Side-chain swaps in a minibinder against a putative pterin-4-alpha-carbinolamine dehydratase

The target is a putative pterin-4-alpha-carbinolamine dehydratase from Actinomycetota.

Target sequence: MADLLNPDALHHSLHELDGWNGTTEQLSKTYEFPDFAAAIAFVDRVAEHAEAMDHHPDIHVRWNKVTLEIASHAAGGVTQECVELARRADAALQRGSADLRDR

Starting binder: QNYYDLLNYGSELTLIYKPDGTVDVGITYREPDGDEEDADILYHDEFTAPRDSFRSPGELIENFLRR

Predicted structure:
Amino acid sequence: MADLLNPDALHHSLHELDGWNGTTEQLSKTYEFPDFAAAIAFVDRVAEHAEAMDHHPDIHVRWNKVTLEIASHAAGGVTQECVELARRADAALQRGSADLRDR
Amino acid sequence: QNYYDLLNYGSELTLIYKPDGTVDVGITYREPDGDEEDADILYHDEFTAPRDSFRSPGELIENFLRR
Repeated sequence: MADLLNPDALHHSLHELDGWNGTTEQLSKTYEFPDFAAAIAFVDRVAEHAEAMDHHPDIHVRWNKVTLEIASHAAGGVTQECVELARRADAALQRGSADLRDR
Repeated sequence: QNYYDLLNYGSELTLIYKPDGTVDVGITYREPDGDEEDADILYHDEFTAPRDSFRSPGELIENFLRR
């Protein structure tokens, strides 16, 4: 049964995630890209994972910055599925950002 | 696809996924050149669409720009 993470589980998950902020109610992270096109390419990759999981973040793009906000509306806060989506978003970043930012 | 090369400084996209299977979409794009405060809005729209009416957020923007 999927339940809200207790504070200890949340703290452990945040320790393993890179750069995510969170409370028991919501996870969030802001990513920065070279331009709008790169940001939207990342958003597309995140959206693929969200569809596969049937769990979607709120997505805000401001030019080259993408903010993801993840919670379970059904559970009223952060669940293990939220953490998994956050992990997949970070994985999607590595695939795109290395080509666009460092090279 | 290089449609995004036409979008630059100050352009925004907001996607709010709702439990009923719809997505609230906000799109703004501004004239290329300058920062947010200097760029004229070329177009702005807000609408709600079924989640399954587009394959990806990028497709959504591309369709919007083509109309």

Every structure and binding outcome here is predicted by computation, and none has been measured.

1. The first variant is Asn8Gly + Ser11Thr. In the starting binder, our incumbent, Asn8 on the first helix grazes target Trp63, while Ser11 on the first strand rests against target Phe36 and pairs its backbone with that of Trp63. The variant is predicted to be a comparable hit, so the incumbent stays. Gly8 and Thr11 reproduce the old contacts, suggesting that neither original side chain does anything very specific.

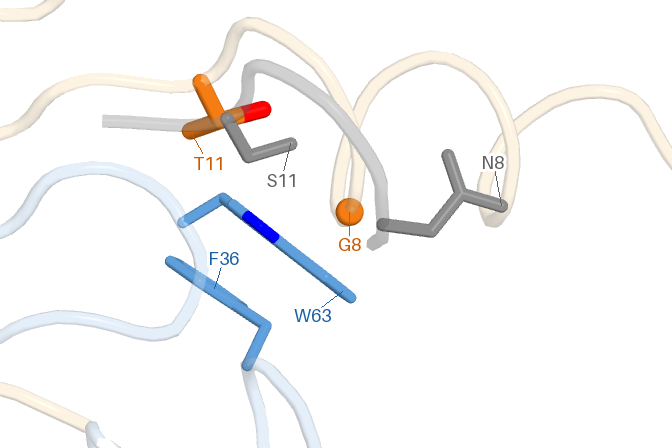
Ser11Thr + Asn8Gly beside target Phe36 and Trp63, with old side chains in gray, new ones in orange and target residues in blue. Here and below, any dashes link polar atoms that lie close in one sampled model; the text follows the consensus of the predictions, so the two can differ.

2. Ser11Val + Arg51Lys changes the same serine and a loop arginine that forms salt bridges to target Glu51 and Asp54 while leaning on His56. The computed call is no real difference, and neither swap is kept. Val11 holds the backbone bond but leaves target Phe36, and Lys51 retains target Glu51 and His56. The bridge to Asp54 appears dispensable.

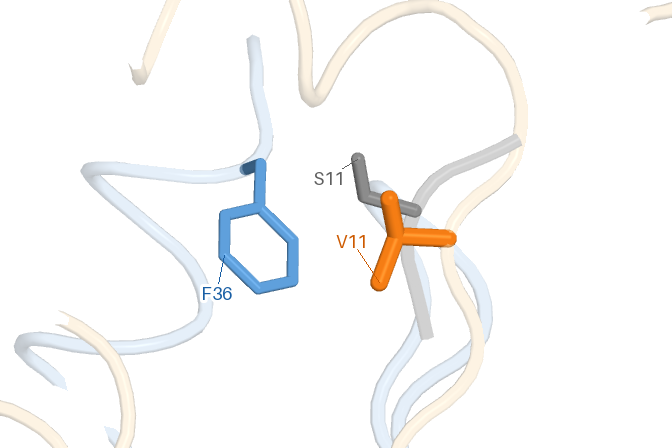
Ser11Val beside target Phe36.

3. Leu13Asn + Leu15Gln alters the middle of the binder's first strand, where Leu13 meets target Val61 and Leu15 meets target Ile59, each through backbone hydrogen bonding and side-chain packing. Predicted binding is severely impaired, and the variant is dropped. It cannot be placed reliably on the target, so there are no new contacts to read. Amides are costly to bury against aliphatic side chains and probably undermine the strand pairing, though the blame cannot be divided between the swaps.

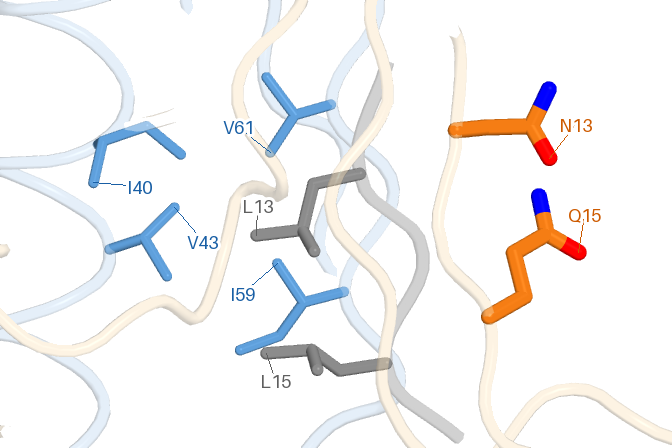
Leu13Asn + Leu15Gln laid onto the earlier design's pose, with target Ile40, Val43, Ile59 and Val61.

4. Ser11Asp + Ile16Val replaces the serine beside target Phe36 and Trp63 and shortens a strand residue lying against target Asp58. Edited this way, the binder is expected to bind about as strongly, and the incumbent stands. Val16 still reaches Asp58, but Asp11 loses the backbone bond and only skims the target. Elsewhere, binder Ile61 leaves target Phe36, binder Arg30 nears the like-charged target Arg62, and binder Thr14 settles on target His60, perhaps offsetting the losses.

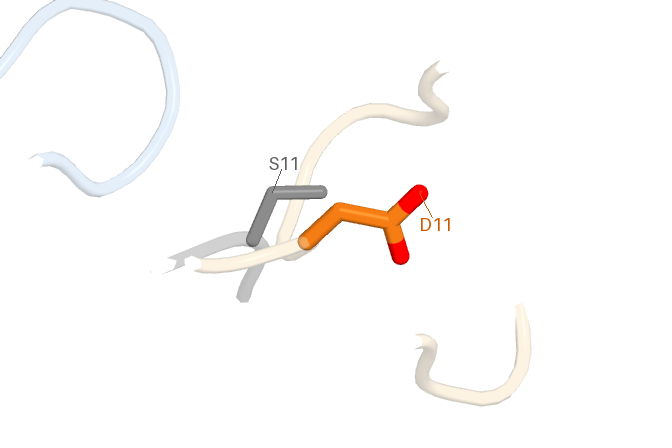
Ser11Asp, with the old binder laid onto the new pose and no target residue near enough to draw.

5. Tyr4Leu + Leu7Trp changes the binder's first helix, where Tyr4 covers target Ala37 and Ile40 and Leu7 touches target Phe36. This is modelled as a hit on a par with the incumbent and is not adopted. Leu4 keeps the tyrosine's partners and adds Phe36, which Trp7 also contacts. This hydrophobic face of the target helix seems to accept nonpolar groups of quite different shapes.

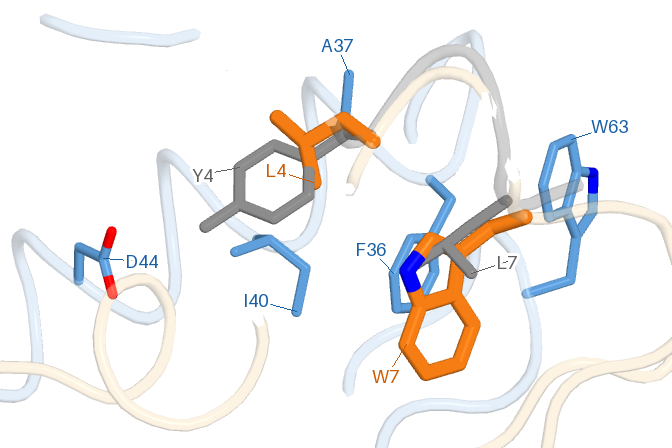
Tyr4Leu + Leu7Trp with target Phe36, Ala37, Ile40, Asp44 and Trp63.

6. Asn8Ser + Arg51Gln trims the residue near target Trp63 and removes the charge that engages target Glu51 and Asp54. The predicted call is essentially no difference, leaving the incumbent in place. Ser8 stays at the fringe, Gln51 hydrogen-bonds to target Glu51 and His56, and binder Thr14 picks up target His60. Neutral hydrogen bonds can apparently stand in for the salt bridges.

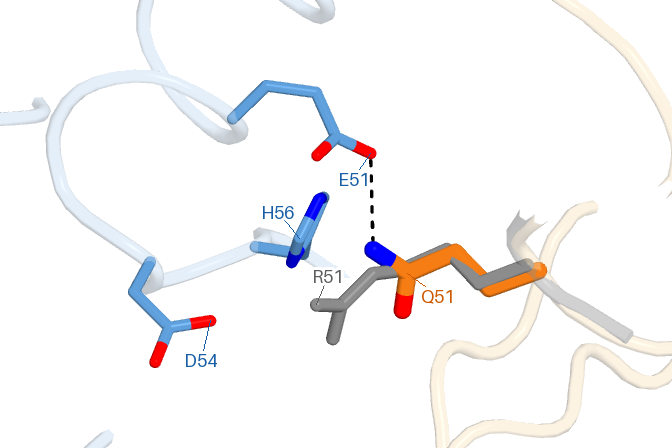
Arg51Gln with target Glu51, Asp54 and His56.

7. Tyr4Gln + Glu36Arg replaces the tyrosine over target Ala37 and Ile40 and reverses a binder loop charge that pairs with target Arg62. Binding-wise, the variant is computed to be about unchanged, and it is set aside. Gln4 merely brushes Ala37, Arg36 finds no lasting partner, and binder Ile61 slips off target Phe36. Neither the tyrosine's packing nor this salt bridge looks essential.

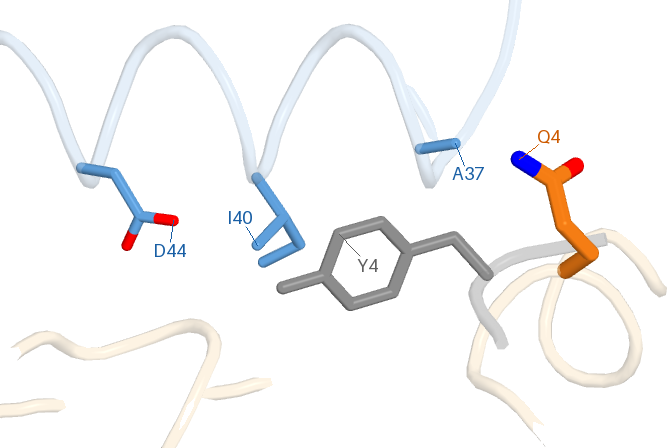
Tyr4Gln with target Ala37, Ile40 and Asp44.

8. Ser11Pro + Asp52Ser swaps the serine whose backbone pairs with target Trp63, along with a loop aspartate that makes no regular contact. The edited binder is predicted to bind about as strongly, so nothing carries forward. Pro11 touches target Phe36 but loses the backbone bond, as one might expect without an amide hydrogen, while binder Tyr17 gains target Ile59. This end of the pairing can seemingly fray at little cost.

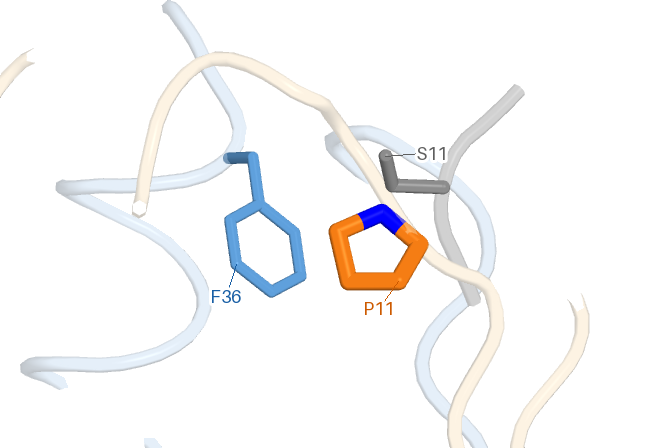
Ser11Pro beside target Phe36.

9. Leu13Phe + Glu36Lys enlarges the leucine on target Val61 and again reverses the charge facing target Arg62. The prediction is a comparable hit, and the incumbent remains. Phe13 keeps the backbone bond to Val61 without the side-chain packing, Lys36 loses the salt bridge, and binder Thr14 meets target His60. Set beside variant 3, this suggests that a hydrophobic, well-paired strand matters more than the exact fit of Leu13.

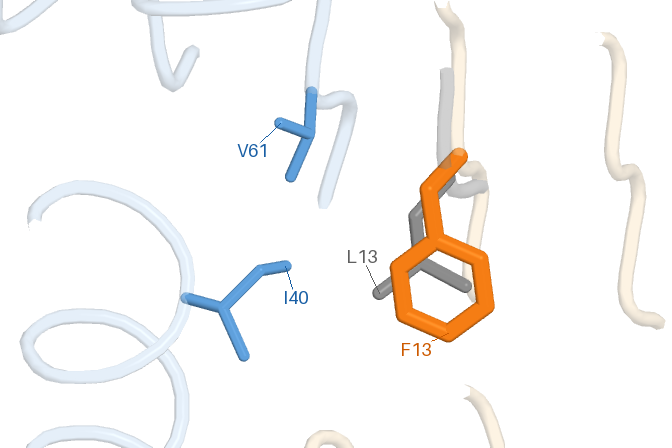
Leu13Phe with target Ile40 and Val61.

10. Thr14Glu + Arg51Leu changes a strand threonine that lightly touches target Ile59 and His60, plus the arginine spanning target Glu51, Asp54 and His56. The modelled call is a tie, which leaves the incumbent as it is. Glu14 lies against His60 and hydrogen-bonds to it, while Leu51 keeps only His56. Either the loop's salt bridges are worth little, as is common near solvent, or the new bond compensates for them.

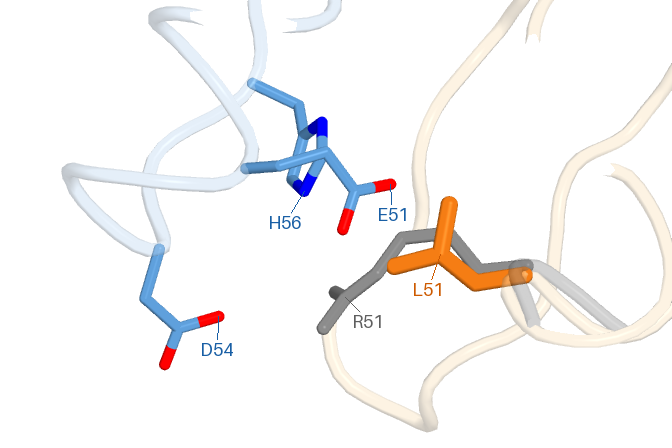
Arg51Leu with target Glu51, Asp54 and His56.

11. Asp5Glu + Ser11Asp lengthens a first-helix residue with no settled target partner and revisits the serine next to target Phe36 and Trp63. Predicted binding is effectively unchanged, and the swaps are not retained. Glu5 remains unengaged, and Asp11 leaves Phe36 but this time keeps the backbone bond. Binder Thr14, Arg30 and Ile61 shift as in variant 4. Aspartate thus fares alike with or without the bond to Trp63, which argues that the bond contributes little here.

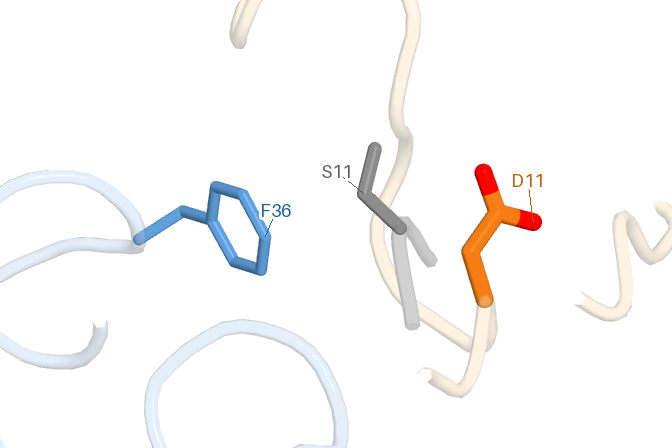
Ser11Asp beside target Phe36.

12. Leu7Ala + Ile61Ala cuts back binder Leu7, on target Phe36, and binder Ile61, which reaches from the second helix to target Phe36 and Ile40. With these swaps the binder is expected to hold about as well, and the incumbent carries on. Ala7 still touches Phe36, Ala61 falls out of contact, and binder Thr14 gains target His60. The contacts do not readily explain why losing so much nonpolar bulk is tolerated.

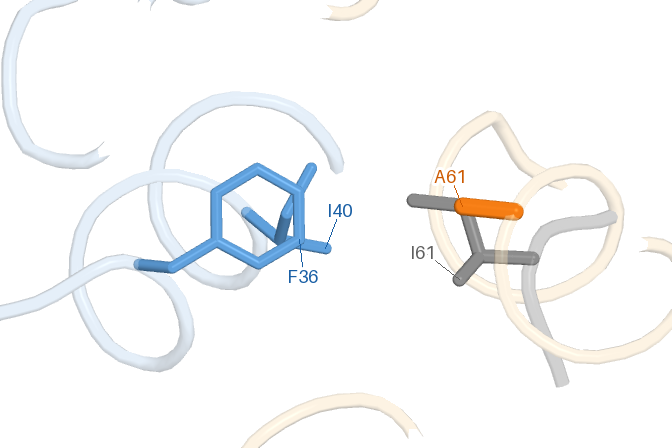
Ile61Ala with target Phe36 and Ile40.

13. Ser11Ala + Asn63Leu removes the hydroxyl from the serine by target Phe36 and Trp63 and replaces a second-helix asparagine outside the interface. This binder is predicted to be a stronger hit and becomes the incumbent. Ala11 only grazes target Val61 and Arg62, and Leu63 makes no persistent contact. Binder Glu12 now hydrogen-bonds to target His60 and, with Thr14, packs against it, while binder Tyr4 releases target Ala37 and binder Ile61 releases target Phe36. The gain could reflect a reseated strand or a helix stabilized by leucine, and the variant does not separate the swaps.

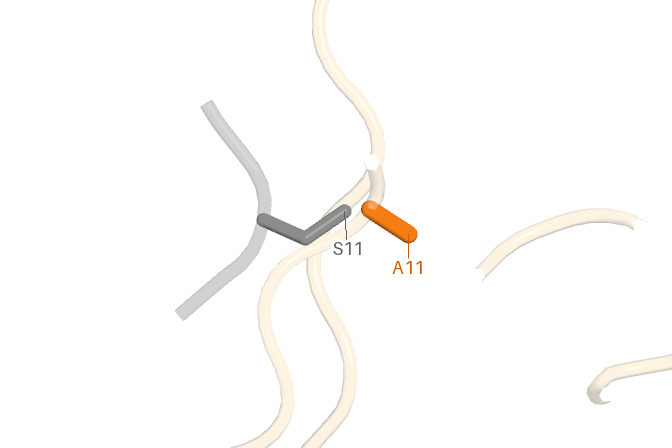
Ser11Ala, with the old binder laid onto the new pose and no target residue within drawing distance.

14. Leu7Tyr + Tyr17Asn is made on the new incumbent, where Leu7 lies against target Phe36 and Trp63, and Tyr17, on the first strand, against target His56. The computed call is worse, and the variant is discarded. Tyr7 loses Phe36 and scarcely reaches Trp63. Asn17 keeps His56 and adds hydrogen bonds with target Pro57 and Asp58. Binder Ala11 gains the backbone bond to Trp63, but binder Asn8 and Glu12 come off target Trp63 and His60, respectively. Plausibly the added polar bonds fail to repay lost packing, though either swap could be responsible.

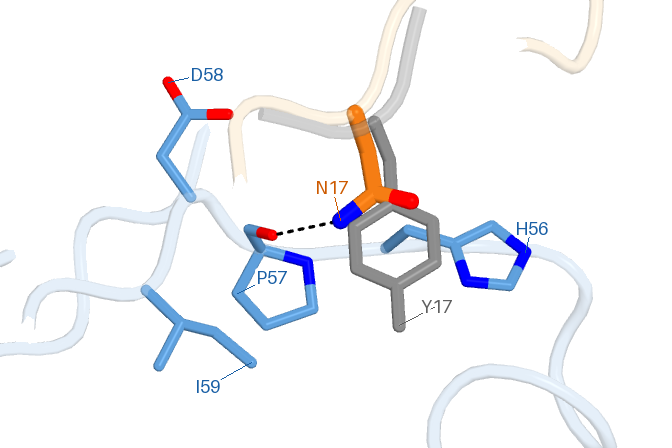
Tyr17Asn with target His56, Pro57, Asp58 and Ile59.

15. Ala11Thr + Ile16Lys changes the alanine skirting target Val61 and Arg62 and the isoleucine on target Asp58. Binding is predicted to be impaired, so the incumbent holds. Thr11 contacts target Phe36 and pairs with Trp63, while Lys16 lies on Asp58 without forming a salt bridge. Binder Ser56 gains target Asp44, binder Glu12 loses target His60, and binder Leu65 loses Phe36. Threonine was tolerated in variant 1, as was valine at position 16 in variant 4, so losing a strand-favoring branched residue at 16 is a reasonable suspect, although the background differs.

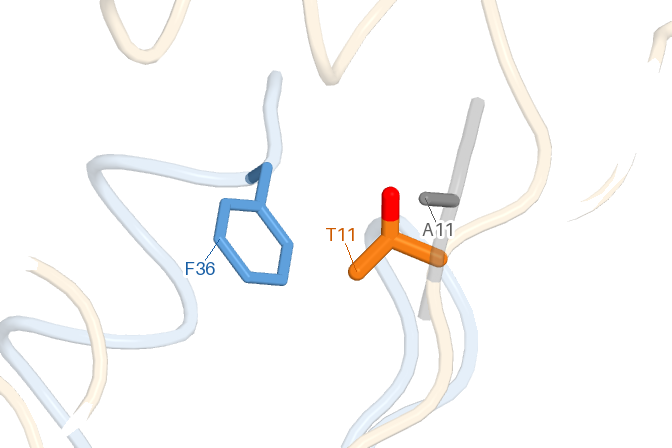
Ala11Thr beside target Phe36, with the old binder laid onto the new pose.

16. Gly10Val + Glu59Ala replaces the loop glycine just before the binder's first strand and a glutamate on its second helix, neither in regular contact with the target. So edited, the binder is predicted to bind far more strongly, and it takes over as incumbent. Val10 packs against target Phe36, while Ala59 stays clear of the interface. Binder Leu7 gains target Ala37, and binder Ala11 and Tyr17 use their backbones to hydrogen-bond with target Trp63 and Asp58, respectively. Binder Asn8 leaves Trp63 and binder Glu12 leaves target His60, so those contacts appear expendable. Valine probably adds hydrophobic burial and stiffens the entry to the strand, but helix-favoring Ala59 may share the credit.

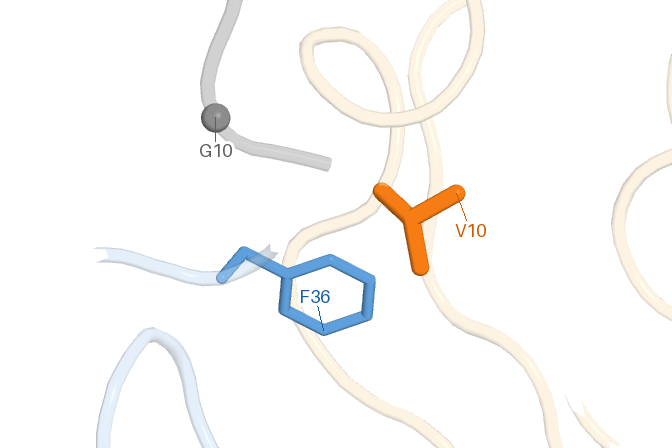
Gly10Val beside target Phe36, with the old binder laid onto the new pose.

The best design overall carries Gly10Val + Ser11Ala + Glu59Ala + Asn63Leu. It is predicted to bind far better than the starting binder, with a confidently modelled interface.

Final binder: QNYYDLLNYVAELTLIYKPDGTVDVGITYREPDGDEEDADILYHDEFTAPRDSFRSPGALIELFLRR

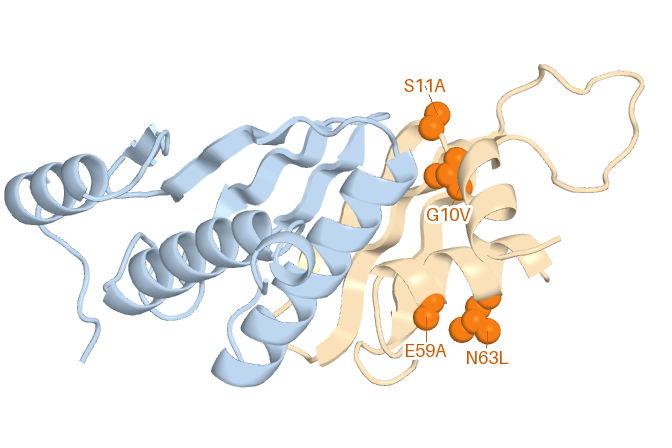
The whole final complex, with the target in pale blue, the binder in pale orange and side chains that differ from the start as orange spheres.

What the predictions favor against this target is, first, a binder strand that pairs with the target's own, with binder positions 11, 13 and 15 bonded to the backbones of target Trp63, Val61 and Ile59. They favor hydrophobic side chains at 13 and 15: leucine at both, with phenylalanine tolerated at 13. Further along, the preferred designs have a branched aliphatic residue at 16 against target Asp58 and tyrosine at 17 against target His56. Binder position 11 accepts many side chains in the starting background and is alanine in the best design.

They also favor nonpolar cover over target Phe36, supplied by binder Leu7, Val10 and Ile61, although alanine at 7 and 61 is tolerated in the starting binder. Binder Pro57 sits on target Val43, Asp44 and Ala47, and the backbone of binder Gly58 bonds to Asp44, but neither position is tested. Both improvements include a polar-to-nonpolar, helix-compatible swap on the binder's second helix, away from the target, so the binder's own fold may matter too.

The salt bridges from binder positions 36 and 51 can be given up with little predicted effect. The combinations to avoid are tyrosine at 7 with asparagine at 17, threonine at 11 with lysine at 16 and, above all, polar amides at 13 and 15 together.